# Shaping an antibody against ferredoxin:thioredoxin reductase

The target was a ferredoxin:thioredoxin reductase, or possibly one domain of it, from an unclassified Planctomycetota bacterium.

Target sequence: MKEAIAGTDSKKRSLDLVEREVRERLEKWVAGTPYRFNPETSIVDTIIRGIAIRKIKAGDEYCPCRVLTGDVKKDARVVCPCVFSRAEIENDGICLCHLFVGPNYKG

The binding site combined a helical face, where hydrophobic and basic side chains mingled, with neighbouring cysteine-containing loops. The binder was an antibody Fv, numbered here sequentially along each chain.

Starting heavy (VH) and light (VL) chains: VH: QVQLKESGPGLVQPSQTLSLTCTVSGFSPTNASDNWVRQATGRGLEWMGGVDYDGSEGYNSALKSRLTITRDTSKSQVFLKMHSLQSEDTATYYCARYSLNPPFLFLRMDAWGQGTTVTVSS VL: DIQMTQSPASLSASLGETVTIECRASEDLYRELAWYQQKPGKSPQLLIYNGSTLQTGVPSRFSGSGSGTQYSLKINSLQSEDVASYFCQHGLGTGYTFGGGTKLELK

The predicted pose of the binder on its target:
């Protein structure tokens, strides 16, 4: 009972709330930059869900594509947007996880 | 396309330090994590630890006190160093790589080496 | 640490049968679960990731399902080359844990 109902429904609603909070925070951040979310919405949705899961399980909005060390100071570098994002977008037009793109990105 | 190959001693003495090398060749995604996984004969798989693209290291808590994993990017090599070997450390040691392929960001170990067998005997 | 319980530990089945292997986690994996096949004397190979996505080159008779804490690997129409050990794995948080494995044999 709990696994089928509480595990899926309750956890899904909690995950949906955290996803919304993550998306809103990142929308505010990106609005202050010349960048934008990847126009491929399925990629954006997948990455934001991954960040939300990391917030629930690991305590902060960590990049879902990286191994966490368990050292809060080291792991702070990969809280989204990670310290690498601006340079990646400036050099490659898209960040490594594909969440953000530069103004000239064509898809 | 990516190839991994483990190398190191096949036989070591108890209490000694194990040193293994994983040599990575072929095309590789820019964001990848290299990991060590071991398997005692007739037993399951045990993740030992890994190092990601930027050098950050993660370890199995049961092994963390005696295990160090490092990488030399100039040689495309990943190293395992484990101290205080005992007979229960006898296993086949694999290196395995996961790569990031958006939108599939979840960890998956999609490339494995052939494994190297390490026997710890008195 | 997340505990992974895999069942059954061993399984005998006839060619053409459908078999199911179960993996149960101590907490929600948010579908971040992979399945591996290890044929005798060989390295593990990825079969399924993200709970249900087939790795390239894996036959469609393999399928994964589940959510929350319960996941299944199904092999339809068992073939002789499917004789192997099967492992589930999660990669959430700061570590990765394999299930104890299921050894599949032919009758």

All structures and binding outcomes here were predicted by computation, and none was measured. Each design was built from and compared with the working design, the best so far, and its replacements were kept only if it improved the prediction.

## Heavy serine 33 to arginine

Heavy Ser33, in CDR-H1, only grazed the target's Val67. With arginine there, the design was a better predicted binder and became the working design.

Arg33 packed against Val67, probably because its long hydrocarbon stem reached a surface that serine could not cover. Elsewhere, light Glu32 gained a salt bridge with the target's Arg54.

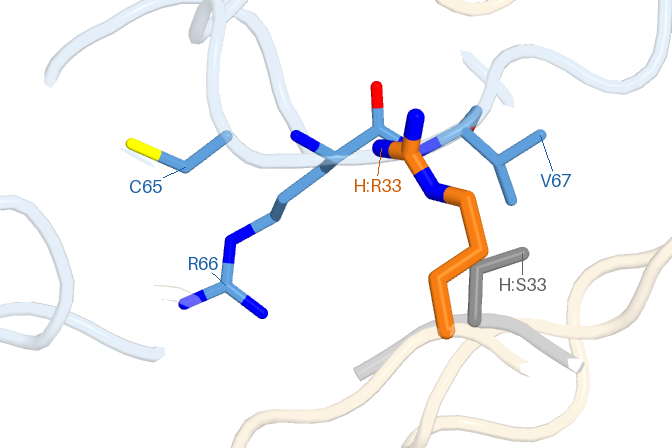
Heavy serine 33 to arginine near Cys65, Arg66 and Val67, with the old side chain gray, the new one orange and target residues blue. Each close-up shows one of several predicted models, with close polar atoms joined by dashes; only those that persist from model to model count as bonds in the text.

## Heavy glutamate 57 to alanine, glycine 58 to alanine and phenylalanine 104 to glycine

In CDR-H2, Glu57 brushed the target's Thr69 and Gly58 its Val67, while Phe104 in CDR-H3 had no lasting contact. The result was a better predicted binder, and all three replacements were kept.

The new residues touched the target only lightly. However, heavy Arg33 gained a hydrogen bond to the backbone of target Pro64, despite nearing the like-charged Arg54. Heavy Pro103 took up packing on target Cys97 as heavy Pro102 let go. Removing bulk may have let the loops settle, though no single replacement could be credited.

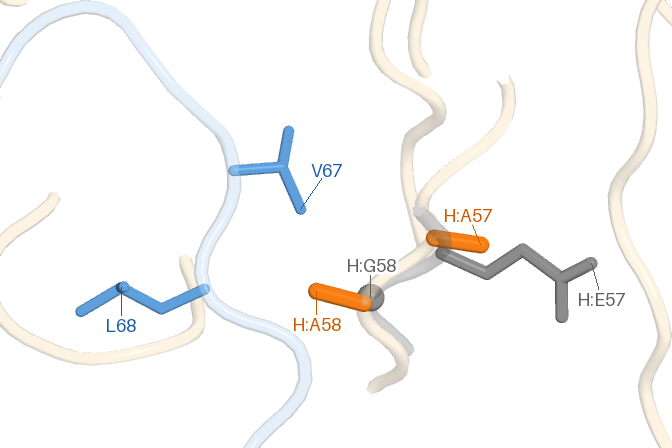
Heavy glutamate 57 and glycine 58, each to alanine, beside target Val67 and Leu68.

## Heavy threonine 30 to lysine and leucine 107 to asparagine

Neither heavy Thr30 nor Leu107 held a steady contact with the target. Replacing both gave a better predicted binder, the new working design.

Lys30 formed a salt bridge with target Asp92, while Asn107 stayed out of contact. The new charge pair was the likeliest explanation, although it was never tested alone.

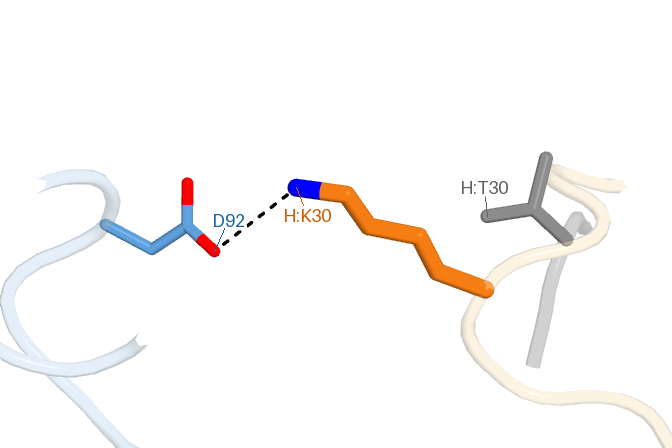
Heavy threonine 30 to lysine, with target Asp92.

## Light tyrosine 30 to arginine

Light Tyr30, in CDR-L1, lay against the target's Leu15, Ile53, Ile56 and Lys57 and made a backbone hydrogen bond to Arg49. The arginine design was a far poorer predicted binder.

Of those contacts, Arg30 retained only Ile53, and light Asp28 lost its backbone hydrogen bond to Lys57. A broad aromatic ring apparently covered this hydrophobic patch in a way that a flexible, charged side chain could not.

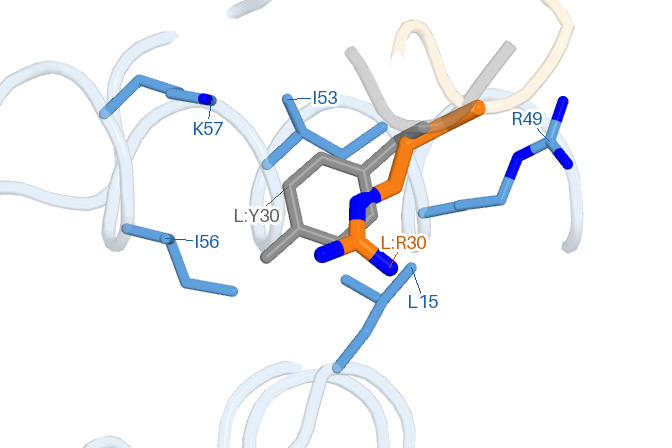
Light tyrosine 30 to arginine among target Leu15, Arg49, Ile53, Ile56 and Lys57.

## Heavy serine 56 to glycine, light tyrosine 30 to glutamate and light glutamate 32 to aspartate

Heavy Ser56 skimmed the target's Val67 and Thr69. Light Tyr30 covered its helical patch, and light Glu32 by now paired with target Arg49. This combination was a poorer predicted binder.

Gly56 remained marginal, Glu30 packed only on Ile53, and the shorter Asp32 lost the salt bridge. Negative charge, though complementary to this basic face, did not seem to make up for the missing ring.

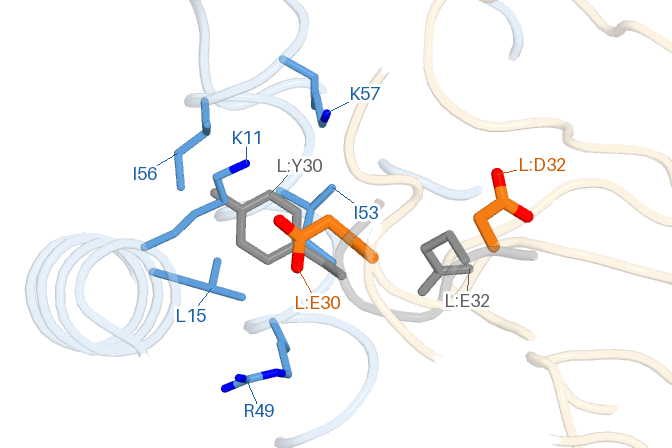
Light tyrosine 30 to glutamate and glutamate 32 to aspartate, with target Leu15, Arg49, Ile53 and Lys57.

## Light glutamate 32 to histidine

Here the salt bridge partner of target Arg49, light Glu32, was replaced alone. The design was a comparable predicted binder, so the working design stood.

His32 merely brushed target Ile53, and the bridge vanished. That pairing was probably worth little, as is common where water competes for exposed charges.

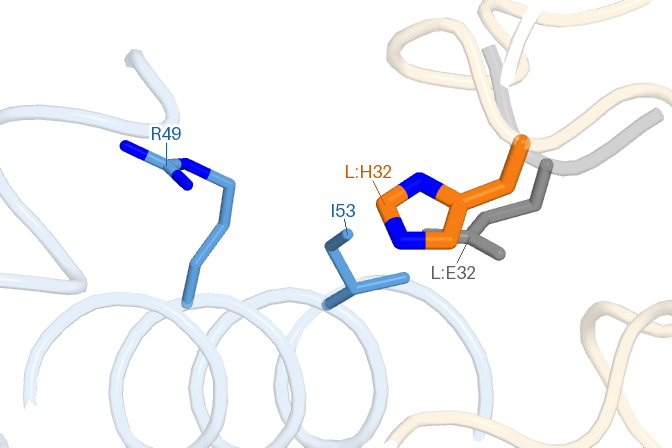
Light glutamate 32 to histidine near target Arg49 and Ile53.

## Heavy valine 51 to phenylalanine, alanine 57 to isoleucine and leucine 100 to isoleucine

Heavy Val51 and Ala57 lightly touched target Val67, with Ala57 also near Thr69, and Leu100 packed on Cys65. A far poorer predicted binder resulted.

Phe51 and Ile100 had no steady contact, Ile57 only grazed Thr69, and both light-chain links to target Arg49 disappeared. Isoleucine branches closer to the backbone than leucine, which may have cost the Cys65 contact, but added CDR-H2 bulk could also have been responsible.

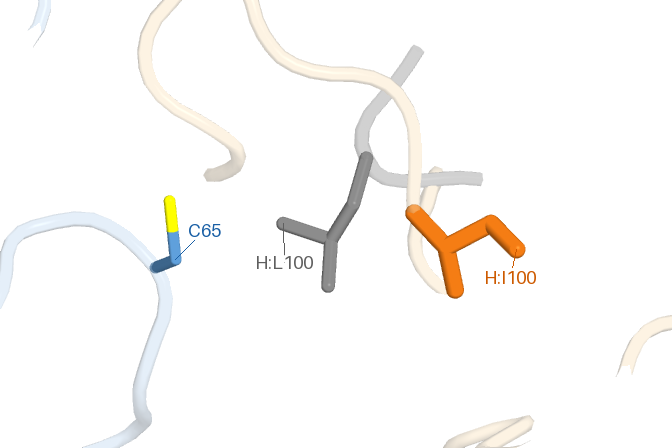
Heavy leucine 100 to isoleucine beside target Cys65.

## Heavy serine 56 to phenylalanine, heavy proline 103 to lysine and light leucine 92 to arginine

Heavy Pro103 rested on the target's Cys97 and His98. Heavy Ser56 was in slight contact with Val67 and Thr69, as was light Leu92 with Ile53 and Lys57. Together, the replacements made a much poorer predicted binder.

Each found target partners: Phe56 packed on Thr69 and Arg77, Lys103 paired with Glu40, and Arg92 made a backbone hydrogen bond to Arg54. These apparently did not repay the lost packing, including proline's own and that of heavy Asp52 on target Arg66.

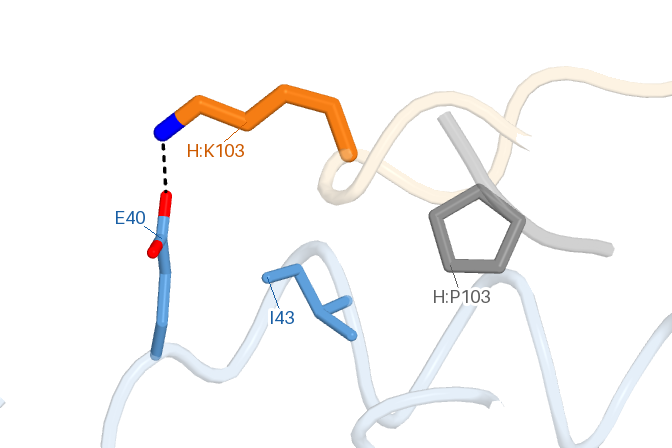
Heavy proline 103 to lysine near target Glu40 and Ile43, with the old binder laid onto the new pose.

## Heavy aspartate 54 to glycine, heavy leucine 105 to isoleucine and light leucine 92 to proline

Heavy Asp54 formed a salt bridge with target Arg66, heavy Leu105 packed on Thr46 and Gly50, and light Leu92 skimmed Ile53 and Lys57. The design came out a poorer predicted binder.

The antibody shifted on the target. Pro92 met Val67, but Gly54 and Ile105 made no steady contact, and heavy Asp52 lost its hydrogen bond to the Val67 backbone. Weaker anchoring of CDR-H2 plausibly contributed.

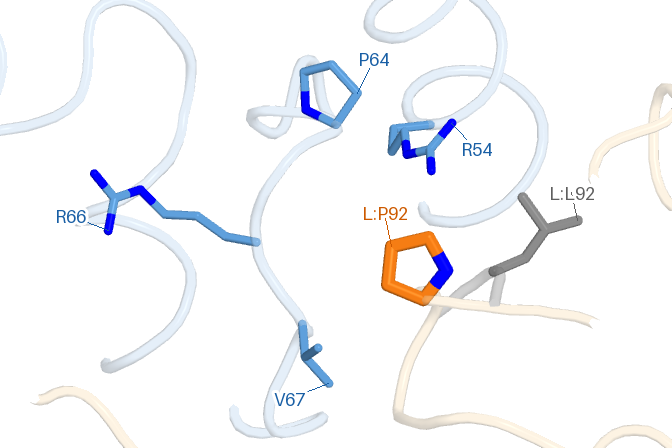
Light leucine 92 to proline near target Arg54, Pro64, Arg66 and Val67, with the old binder laid onto the new pose.

## Heavy asparagine 31 to glycine, light arginine 31 to asparagine and light glutamate 32 to glutamine

Heavy Asn31 packed on target Leu96, while light Arg31 grazed Arg49 and light Glu32 paired with it. This was about as good a predicted binder as the working design and was not adopted.

Heavy Gly31 hardly reached Leu96, light Asn31 lost contact, and Gln32 brushed Ile53. New packing by heavy Leu100 and Leu105 may have offset the losses, and the Arg49 bridge again looked dispensable.

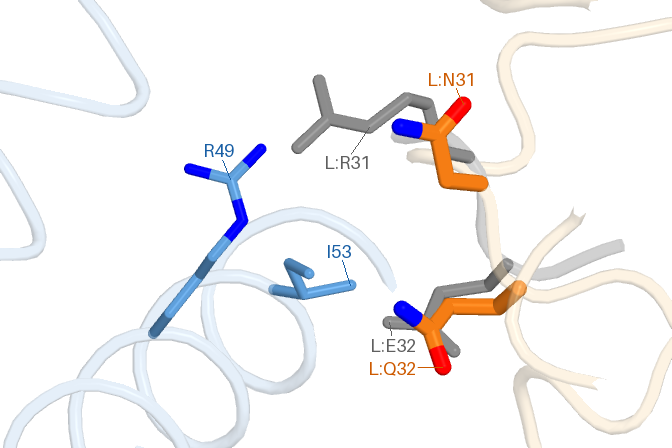
Light glutamate 32 to glutamine and arginine 31 to asparagine, with target Arg49 and Ile53.

## Heavy alanine 57 to phenylalanine, heavy proline 103 to leucine and light aspartate 28 to tryptophan

Heavy Ala57 sat at the edge of target Val67 and Thr69, heavy Pro103 lay on Cys97 and His98, and light Asp28 made its backbone hydrogen bond to Lys57. The three changes yielded a far poorer predicted binder.

Phe57 only grazed Thr69, Leu103 packed on Ile43 instead, and Trp28 reached Thr8 and Lys11. The larger side chains seemed to trade established contacts for less useful ones.

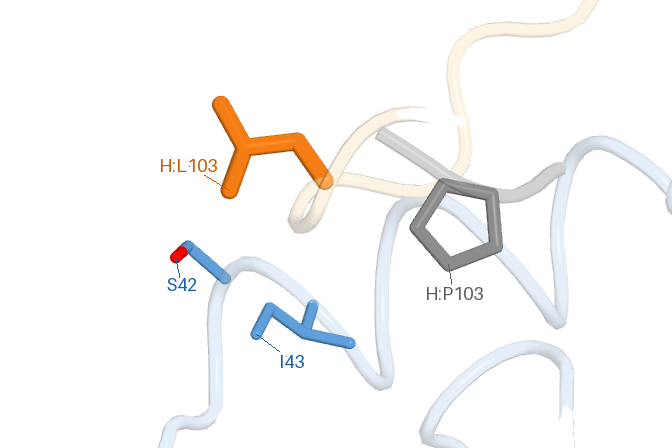
Heavy proline 103 to leucine near target Ser42 and Ile43, with the old binder laid onto the new pose.

## Heavy aspartate 52 to tyrosine, heavy serine 56 to alanine and light tyrosine 30 to aspartate

Heavy Asp52 packed on target Arg66 and Val67 and hydrogen-bonded to the Val67 backbone. Heavy Ser56 was marginal, whereas light Tyr30 spanned the patch around target Ile53. This design was a much poorer predicted binder.

No reliable placement on the target emerged, so contacts could not explain the result. Disturbing both chains' footholds at once was a plausible cause.

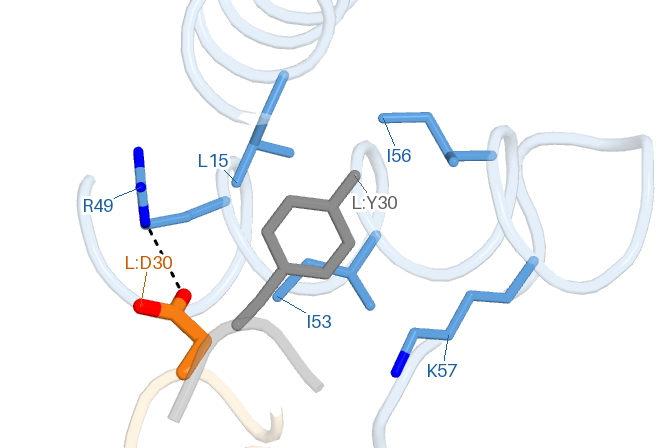
Light tyrosine 30 to aspartate, with target Leu15, Arg49, Ile53, Ile56 and Lys57.

## Heavy alanine 57 to isoleucine, heavy glycine 104 to lysine and light aspartate 28 to threonine

Heavy Ala57 brushed target Val67 and Thr69, heavy Gly104 lay loosely by Ile47, Pro64 and Cys65, and light Asp28 bonded to Lys57. The outcome was a poorer predicted binder.

Thr28 preserved that backbone hydrogen bond, and Ile57 stayed marginal. Lys104 grazed only Cys65, on which heavy Leu100 no longer packed, suggesting that a long side chain disturbed CDR-H3.

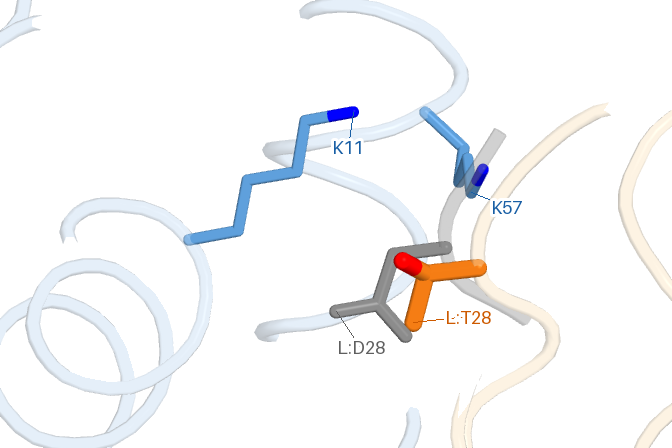
Light aspartate 28 to threonine beside target Lys11 and Lys57.

## Heavy aspartate 52 to serine and proline 103 to leucine

Heavy Asp52 engaged the target's Arg66 and Val67, and Pro103 its Cys97 and His98. Changing the pair produced a poorer predicted binder.

Ser52 still packed on Val67 but lost the hydrogen bond and the Arg66 contact, while Leu103 found no steady partner. Either loss could have mattered, since proline's ring probably shaped the loop as well as touching the target.

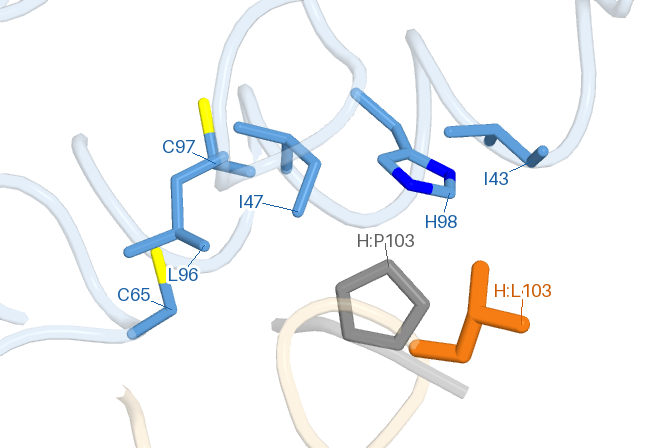
Heavy proline 103 to leucine, with target Ile43, Ile47, Cys65, Leu96, Cys97 and His98.

## Heavy asparagine 31 to glycine, light glutamine 55 to glutamate and light leucine 92 to valine

Heavy Asn31 packed on target Leu96, light Gln55 had no steady contact, and light Leu92 only skimmed Ile53 and Lys57. The design was a better predicted binder, and all three replacements were kept.

Val92 packed on Ile53, Gly31 barely reached Leu96, and Glu55 stayed out of contact. Heavy Asp54 and Pro103 added packing on target Phe84 and Ile47, respectively. Compact valine may have fitted the helix more closely, although its contribution was not isolated.

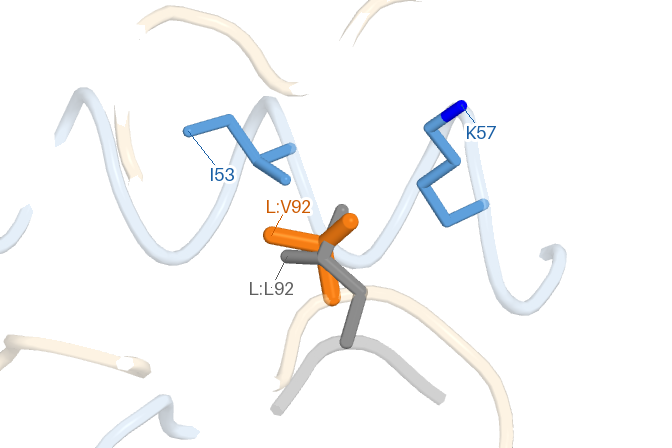
Light leucine 92 to valine beside target Ile53 and Lys57.

## What the predictions favored

That last design was the best overall, a far better predicted binder than the start, with a confidently modelled interface.

Final sequences: VH: QVQLKESGPGLVQPSQTLSLTCTVSGFSPKGARDNWVRQATGRGLEWMGGVDYDGSAAYNSALKSRLTITRDTSKSQVFLKMHSLQSEDTATYYCARYSLNPPGLFNRMDAWGQGTTVTVSS VL: DIQMTQSPASLSASLGETVTIECRASEDLYRELAWYQQKPGKSPQLLIYNGSTLETGVPSRFSGSGSGTQYSLKINSLQSEDVASYFCQHGVGTGYTFGGGTKLELK

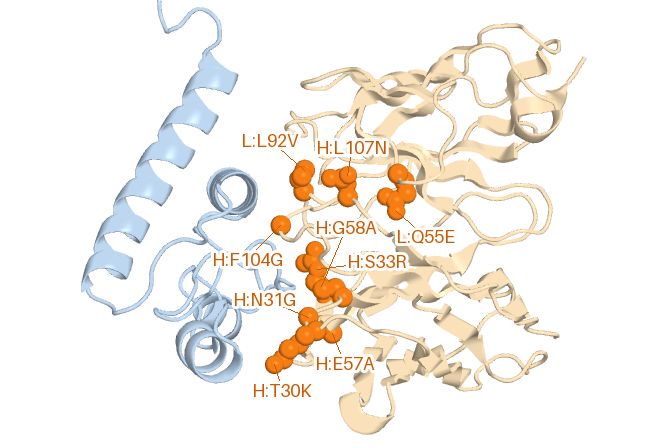
The whole final complex, with the target pale blue, the binder pale orange and side chains that differ from the start as orange spheres.

On the target's helical face, the predictions favored hydrophobic cover around Ile53: aromatic light Tyr30, compact light Val92 and heavy Phe106. Along the target's loops, they favored long heavy Arg33 reaching Pro64 and Cys65, heavy Leu100 on Cys65, heavy Asp52 hydrogen-bonding to the Val67 backbone, and rigid heavy Pro103 against Cys97 and His98. Complementary charges completed the interface, pairing heavy Lys30 with target Asp92, heavy Asp54 with Arg66 and light Glu27 with Lys57, while light position 32 needed no salt bridge.

The clearest thing to avoid was a charged residue in place of light Tyr30. The predictions also disfavored replacing heavy Asp52 or Pro103 and enlarging heavy Ala57 or Gly104, although those changes were only ever tested alongside others.